A nanobody against a bacterial DUF1653 protein

A tyrosine in a loop, with an aspartate and a second tyrosine close by, was the landmark of this site on a bacterial DUF1653 domain-containing protein. Every structure and binding effect described here was computed, and none was measured.

The target sequence was: MTEPTPAPATPPAPPEPGIYRHFKGALYEVVGTGRHSETEEPLVFYRKLYDDYSFWVRPLADFVAHVTRGEHDGPRFTRLH

The starting nanobody was: QVQLVESGGGLAKPGGSLRLSCVATGTVSSSDNMGWYRQAPGKDRELVAEIAGLGIIDYADSVKGRFTISRDDAKNAVYLQMSDLKSEDTAVYYCNIRRFTETRGILSSEEYWGQGTRVTVSS

Here is the predicted structure of the unmutated complex.
Amino acid sequence: MTEPTPAPATPPAPPEPGIYRHFKGALYEVVGTGRHSETEEPLVFYRKLYDDYSFWVRPLADFVAHVTRGEHDGPRFTRLH
Amino acid sequence: QVQLVESGGGLAKPGGSLRLSCVATGTVSSSDNMGWYRQAPGKDRELVAEIAGLGIIDYADSVKGRFTISRDDAKNAVYLQMSDLKSEDTAVYYCNIRRFTETRGILSSEEYWGQGTRVTVSS
Repeated sequence: MTEPTPAPATPPAPPEPGIYRHFKGALYEVVGTGRHSETEEPLVFYRKLYDDYSFWVRPLADFVAHVTRGEHDGPRFTRLH
Repeated sequence: QVQLVESGGGLAKPGGSLRLSCVATGTVSSSDNMGWYRQAPGKDRELVAEIAGLGIIDYADSVKGRFTISRDDAKNAVYLQMSDLKSEDTAVYYCNIRRFTETRGILSSEEYWGQGTRVTVSS
């Protein structure tokens, strides 16, 4: 006899495309979101606006996370526009 | 080492204009963030305007439409054109350069500040 599996938690809303500031100060352009083709994990596509300007991917849950680090206690990324 | 020298501050009347300049010595890259911060007496320093790599610009809400930031990478310079000045713009203005790098997922930065230039807006 097995108990019903609870429904999965609602995933966080995708971040809007735009310019974001990481809590350490660096700027990024969020281009969009997608899902991993095998795991369906939601991912955020973004570009560094510094050093080599490369494109990167990060799990959506990690991108929208709240962070407590040093004196910072707030969002990892904050949308500027 | 990077050293920053601001100029162009002074006294202005409300509605007037000033142009701030900041020239850097040393190695500066077009991928470095360049910007202006200000500090009024008794207040915390706040961002006024910043240019990141690829020409991406961020303005504080209080200055949007009145101030324009620009950079000249050939001269290692950043500028702030201030128009429609208001008394609340009175502050010491600081030039800032911030260089970000990411190595093996670790974001680090180097940060440089100028000595400041005073802007006073009074009737």

Numbering ran sequentially along each chain, with no antibody scheme. That tyrosine, the target's Y50, lay against the binder's S31 in CDR1 and F100, E102 and L107 in CDR3. From CDR2, the binder's E50 and D58 formed salt bridges with the target's R21, while backbone hydrogen bonds reached the target's L49 and H81. Each step placed mutations in the best binder so far, the incumbent.

The first step combined S30T, S31Y and F100L, and predicted binding dropped sharply. The variant could not be placed reliably on the target. The binder's S31 had nestled against the target's Y50, D51 and Y53, and F100 had covered G25, A26 and Y50. Crowding the first spot or removing the ring from the second might have been responsible.

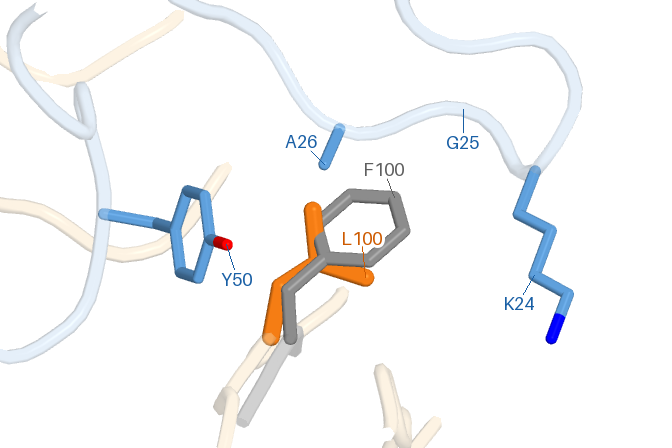
F100L beside target K24, G25, A26 and Y50, with the old side chain gray, the new one orange and target residues blue. Each close-up shows one of several predicted models, with close polar atoms joined by dashes; the description keeps to bonds found in a majority of the models.

The effect of I56V, in CDR2, on computed binding was positive, and this variant became the incumbent. Valine met the target's I19 and L49 just as isoleucine had, so the contacts did not explain the gain. Perhaps one carbon fewer fitted this hydrophobic patch more comfortably.

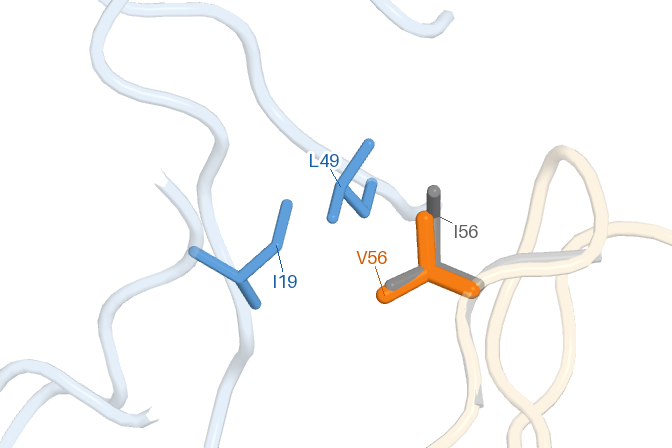
I56V with target I19 and L49.

Next to the incumbent, the variant with N33Q and I57T was predicted to bind better, and both were kept. In CDR1, asparagine had only grazed the target's L27 and L49, whereas the longer glutamine hydrogen-bonded to the backbone of G25 and L27. The binder's E50 also settled against L27, and position 57 kept its backbone bond to H81. Glutamine's reach was a plausible explanation, though it was not tested alone.

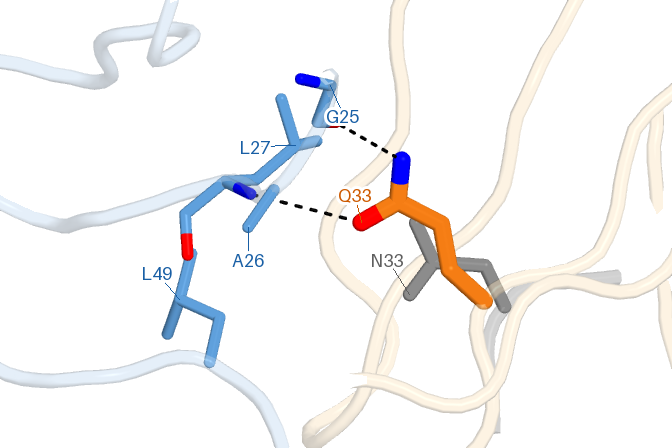
N33Q with target G25, A26, L27 and L49.

The predicted outcome of S31N, E102V and L107G was a large loss. No trustworthy pose emerged. Valine could not reproduce the glutamate's hydrogen bond to the target's Y50, and glycine removed a side chain that had spanned H22, K24, A26 and Y50. With position 31 also changed, the blame could not be assigned.

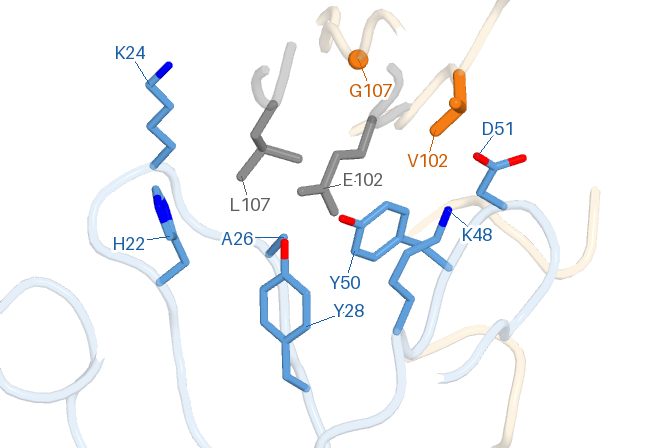
L107G and E102V, laid onto the earlier design's pose, with target H22, K24, A26, Y28, K48, Y50 and D51.

With E102W alone, modelled binding fell steeply. Again the complex was too uncertain to interpret. A flexible acid that had hydrogen-bonded to the target's Y50 had become a broad, rigid ring system, which this part of CDR3 probably could not accommodate.

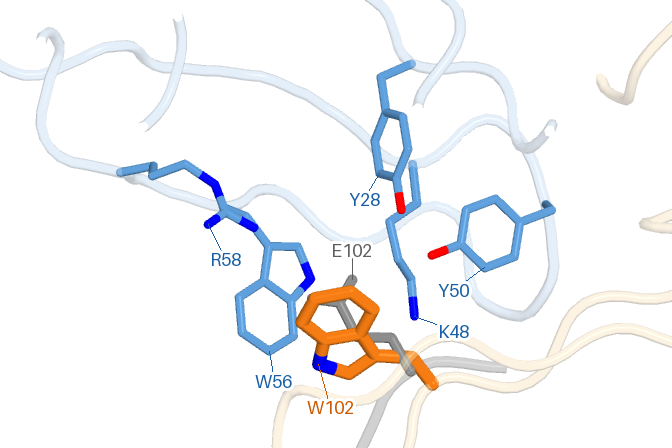
E102W with target Y28, K48, Y50, W56 and R58.

Together, S31E and L107Y had a negative effect on predicted binding. The binder's E31 kept the serine's neighbours, but traded a hydrogen bond to the target's D51 backbone for one to Y53, and put an acid beside an acid. Y107 retained K24 and A26 while losing H22, Y50 and the backbone bond to K24. New hydrogen bonds from the binder's E102 to Y28, K48 and D51 apparently did not compensate.

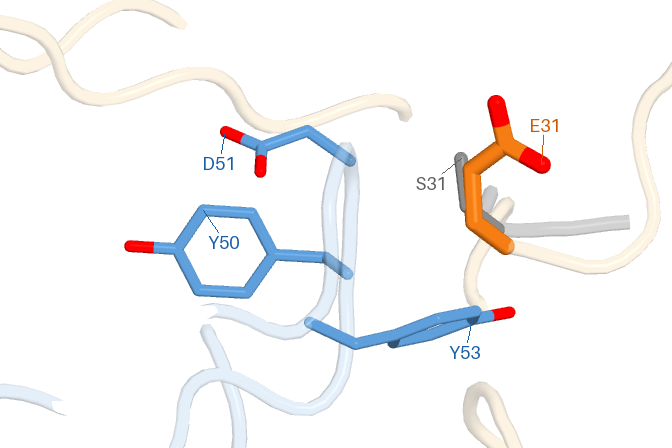
S31E with target Y50, D51 and Y53.

Against the incumbent, the variant carrying L54Q, T57H and L107W bound far worse in the prediction. The binder's L54 had rested on the target's Y53, but polar glutamine only brushed Y53 and R47. Tryptophan gave up the same contacts as tyrosine had at 107, while H57 preserved the backbone bond to H81. Poorer hydrophobic packing in both loops was a reasonable inference.

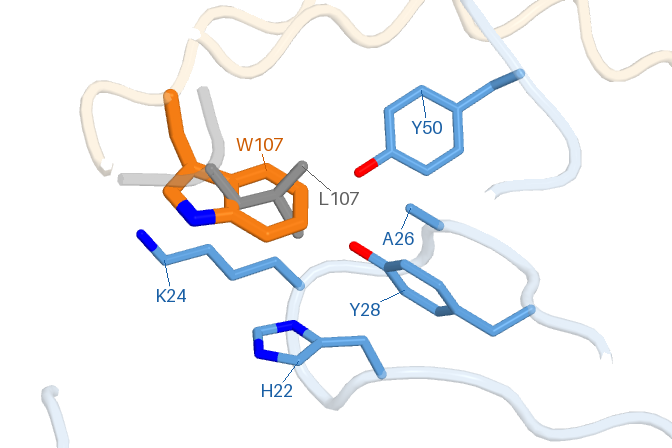
L107W with target H22, K24, A26, Y28 and Y50.

The next step, Q33R, D58N and E102R, brought a large loss in computed engagement. The variant found no dependable position on the target. It replaced the side chains bonded to the target's G25 and L27 backbone, to R21 and to Y50. It also added considerable positive charge, possibly unwelcome near the target's R21, K24 and K48.

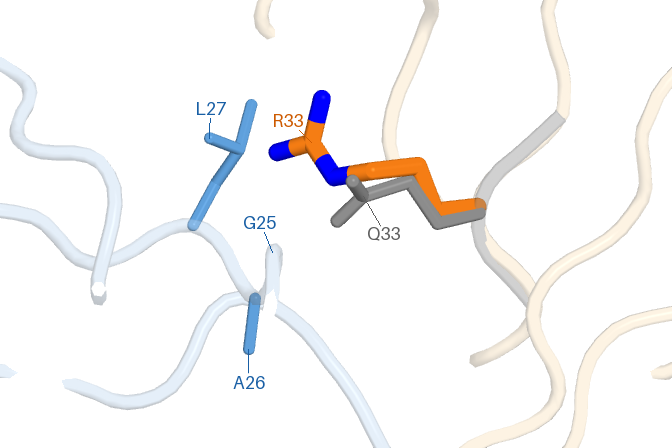
Q33R, laid onto the earlier design's pose, with target G25, A26 and L27.

Given S30Y, Q33T and R98E, predicted binding dropped. The binder's Y30 gained packing and a backbone hydrogen bond with the target's Y53. However, the short T33 lost glutamine's bonds to G25 and L27, the binder's E50 slipped off L27, and E98 lost arginine's faint touch on K24 and G25. This again suggested, without proving, that reach mattered at 33.

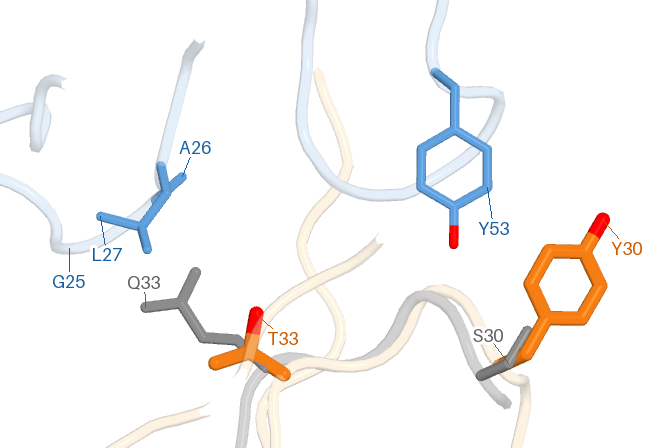
Q33T and S30Y with target G25, A26, L27 and Y53.

The modelled effect of L54F with E102Y was strongly negative. No credible arrangement of the complex was found. Rings had replaced both the leucine against the target's Y53 and the glutamate bonded to Y50. The result echoed E102W, so it said little about phenylalanine at 54.

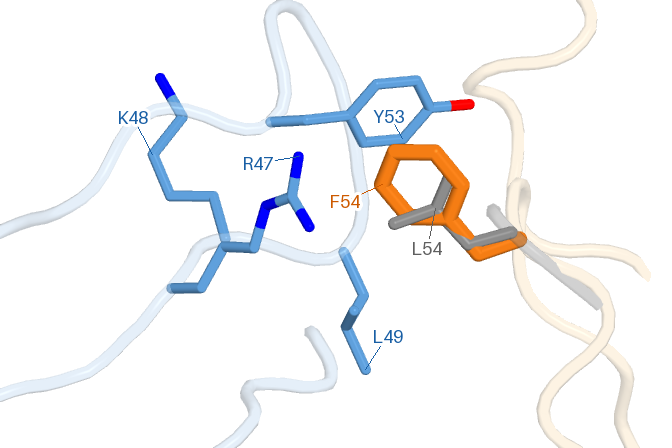
L54F, laid onto the earlier design's pose, with target R47, K48, L49 and Y53.

The L107F variant was predicted to bind about as well as the incumbent, and was not adopted. Phenylalanine held the target's K24 and A26 but lost H22, Y50 and the backbone bond to K24, while the binder's E102 gained a backbone bond to D51. Those losses were evidently tolerable here, so they alone seemed insufficient to explain the tyrosine and tryptophan variants.

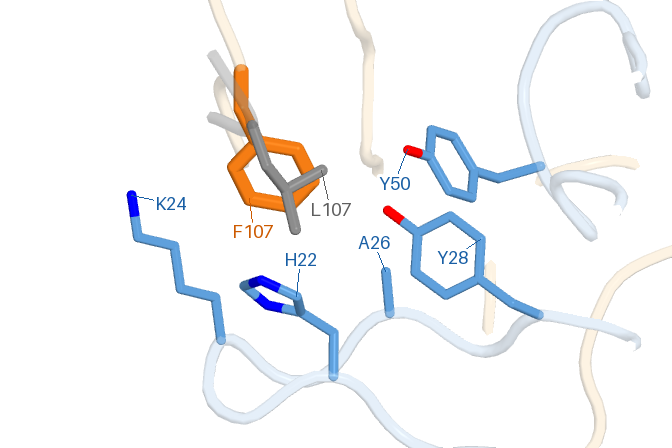
L107F with target H22, K24, A26, Y28 and Y50.

For V56I with D58N, the computed outcome was essentially no change, and the incumbent stayed. Isoleucine returned to the target's I19 and L49. N58 still touched L80 but lost the salt bridge to R21, and the binder's R98 now lay near that like-charged residue. Since valine had been preferred earlier, asparagine might have offset a cost at 56.

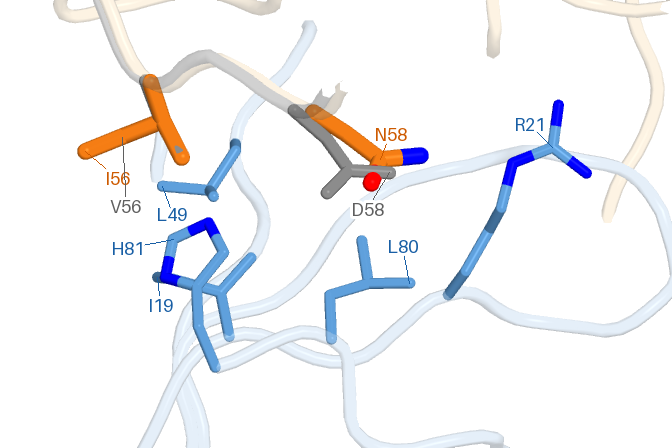
V56I and D58N with target I19, R21, L49, L80 and H81.

With M34K, D58N and T103G, predicted binding rose, and all three entered the incumbent. Neither position 34 in CDR1 nor 103 in CDR3 touched the target steadily, before or after. N58 again kept the target's L80 and gave up R21. The contacts offered no reason for the gain, but that salt bridge appeared dispensable, perhaps because the binder's E50 already paired with R21.

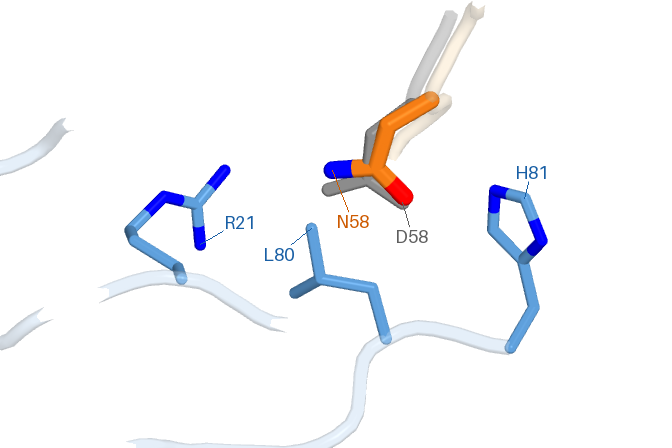
D58N with target R21, L80 and H81.

The effect of R98A on modelled binding was neutral, and arginine was retained. This CDR3 side chain had only skimmed the target's K24 and G25, and alanine made no lasting contact, so there was presumably little to lose.

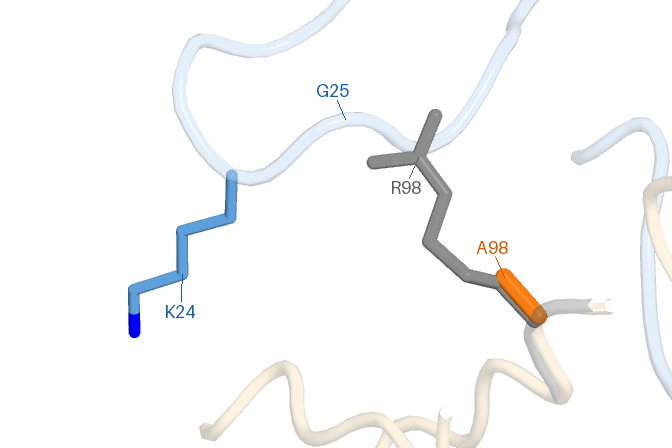
R98A with target K24 and G25.

Compared with the incumbent, the S31N variant was expected to bind worse. Asparagine kept the target's Y50, D51 and Y53 and even added a hydrogen bond to the D51 backbone. Elsewhere, though, the binder's Q33 lost its packing against L27, and R98 approached the target's positive R21. The larger side chain may have nudged the binder out of its best seating.

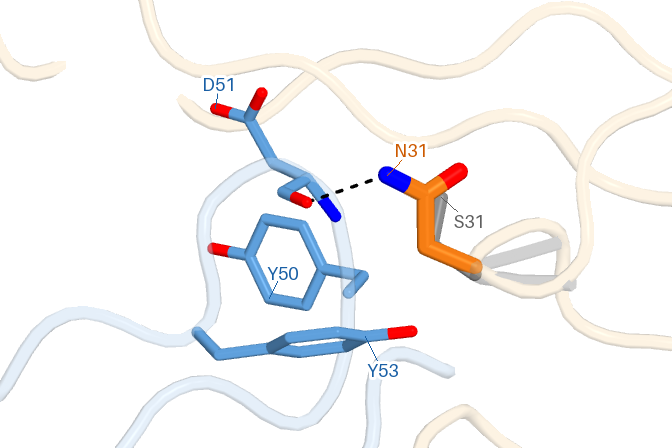
S31N with target Y50, D51 and Y53.

Combining S29K, E102K and I106P left computed engagement about unchanged, and none was carried forward. K29 stayed clear of the target. The binder's K102 lost the glutamate's hydrogen bonds to the target's Y50 and D51 but lay against the acidic D51, while P106 took over H22, K24 and A26 from L107. The binder's R98, G103 and R104 newly reached the target's K24, K48 and W56, respectively. CDR3 seemed to have found an equivalent arrangement without the glutamate.

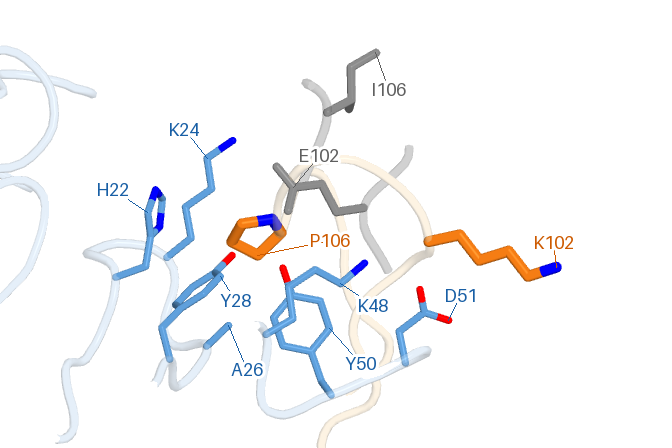
E102K and I106P with target H22, K24, A26, Y28, K48, Y50 and D51.

Given I106P alone, predicted binding stayed level, and the incumbent stood. Neither isoleucine nor proline made steady contact with the target, so proline's earlier role apparently depended on the accompanying mutations.

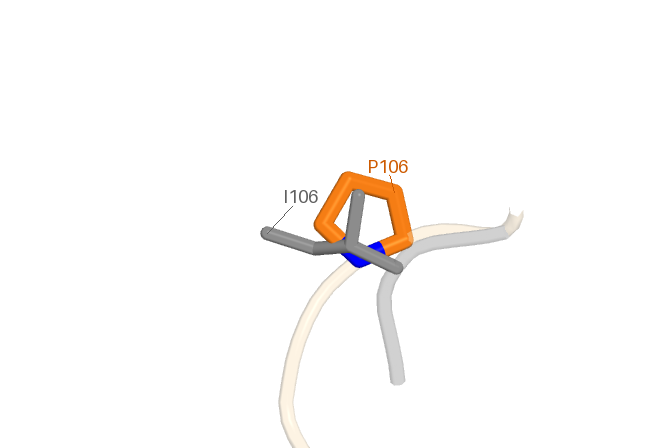
I106P, with no target residue close enough to be drawn.

The computed effect of S29K alone was neutral, and it was not kept. This CDR1 position had no stable partner on the target as either serine or lysine, which probably explained its indifference to added length and charge.

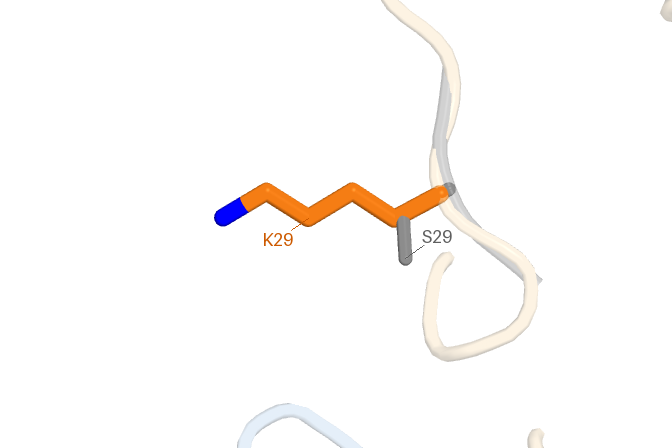
S29K, with no target residue near enough to appear.

The best design overall carried N33Q, M34K, I56V, I57T, D58N and T103G. It was predicted to bind far better than the start, with moderate confidence in the modelled interface.

Its sequence was: QVQLVESGGGLAKPGGSLRLSCVATGTVSSSDQKGWYRQAPGKDRELVAEIAGLGVTNYADSVKGRFTISRDDAKNAVYLQMSDLKSEDTAVYYCNIRRFTEGRGILSSEEYWGQGTRVTVSS

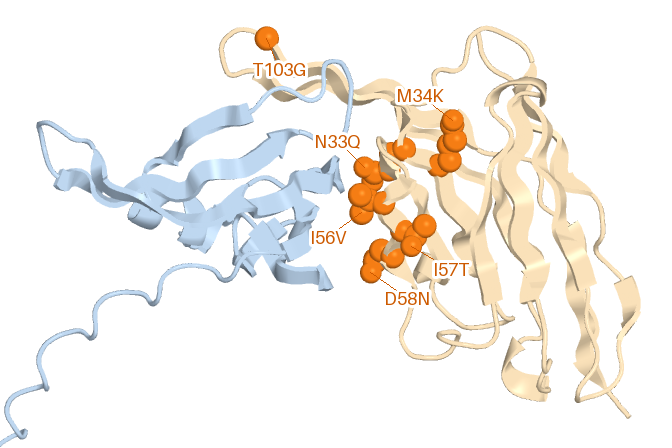
The whole final complex, target pale blue and binder pale orange, with side chains that differ from the start as orange spheres.

What the predictions favored in CDR1 was a small serine at 31, against the target's Y50, D51 and Y53, and a glutamine at 33 to reach the backbone of G25 and L27. In CDR2, they preferred valine to isoleucine at 56, against I19 and L49, and retained leucine at 54, against R47 and Y53. Binder positions 53 and 57 supplied backbone bonds to L49 and H81. The binder's E50, never varied, kept the salt bridge to R21, while a neutral asparagine sufficed at 58.

In CDR3, the favored design covered the target's stretch from H22 to A26, along with Y50, using F100 and L107, although phenylalanine served about equally at 107. Glutamate at 102 bonded to the target's Y50, and lysine matched it only in a rearranged loop. The clearest things to avoid, by these predictions, were tryptophan at 102 and asparagine at 31. Other large residues at 31, tyrosine at 102, a polar residue at 54, and glycine, tyrosine or tryptophan at 107 were suspect only in combination. Across the site, the predictions seemed to reward fit more than added bulk or extra hydrogen bonds.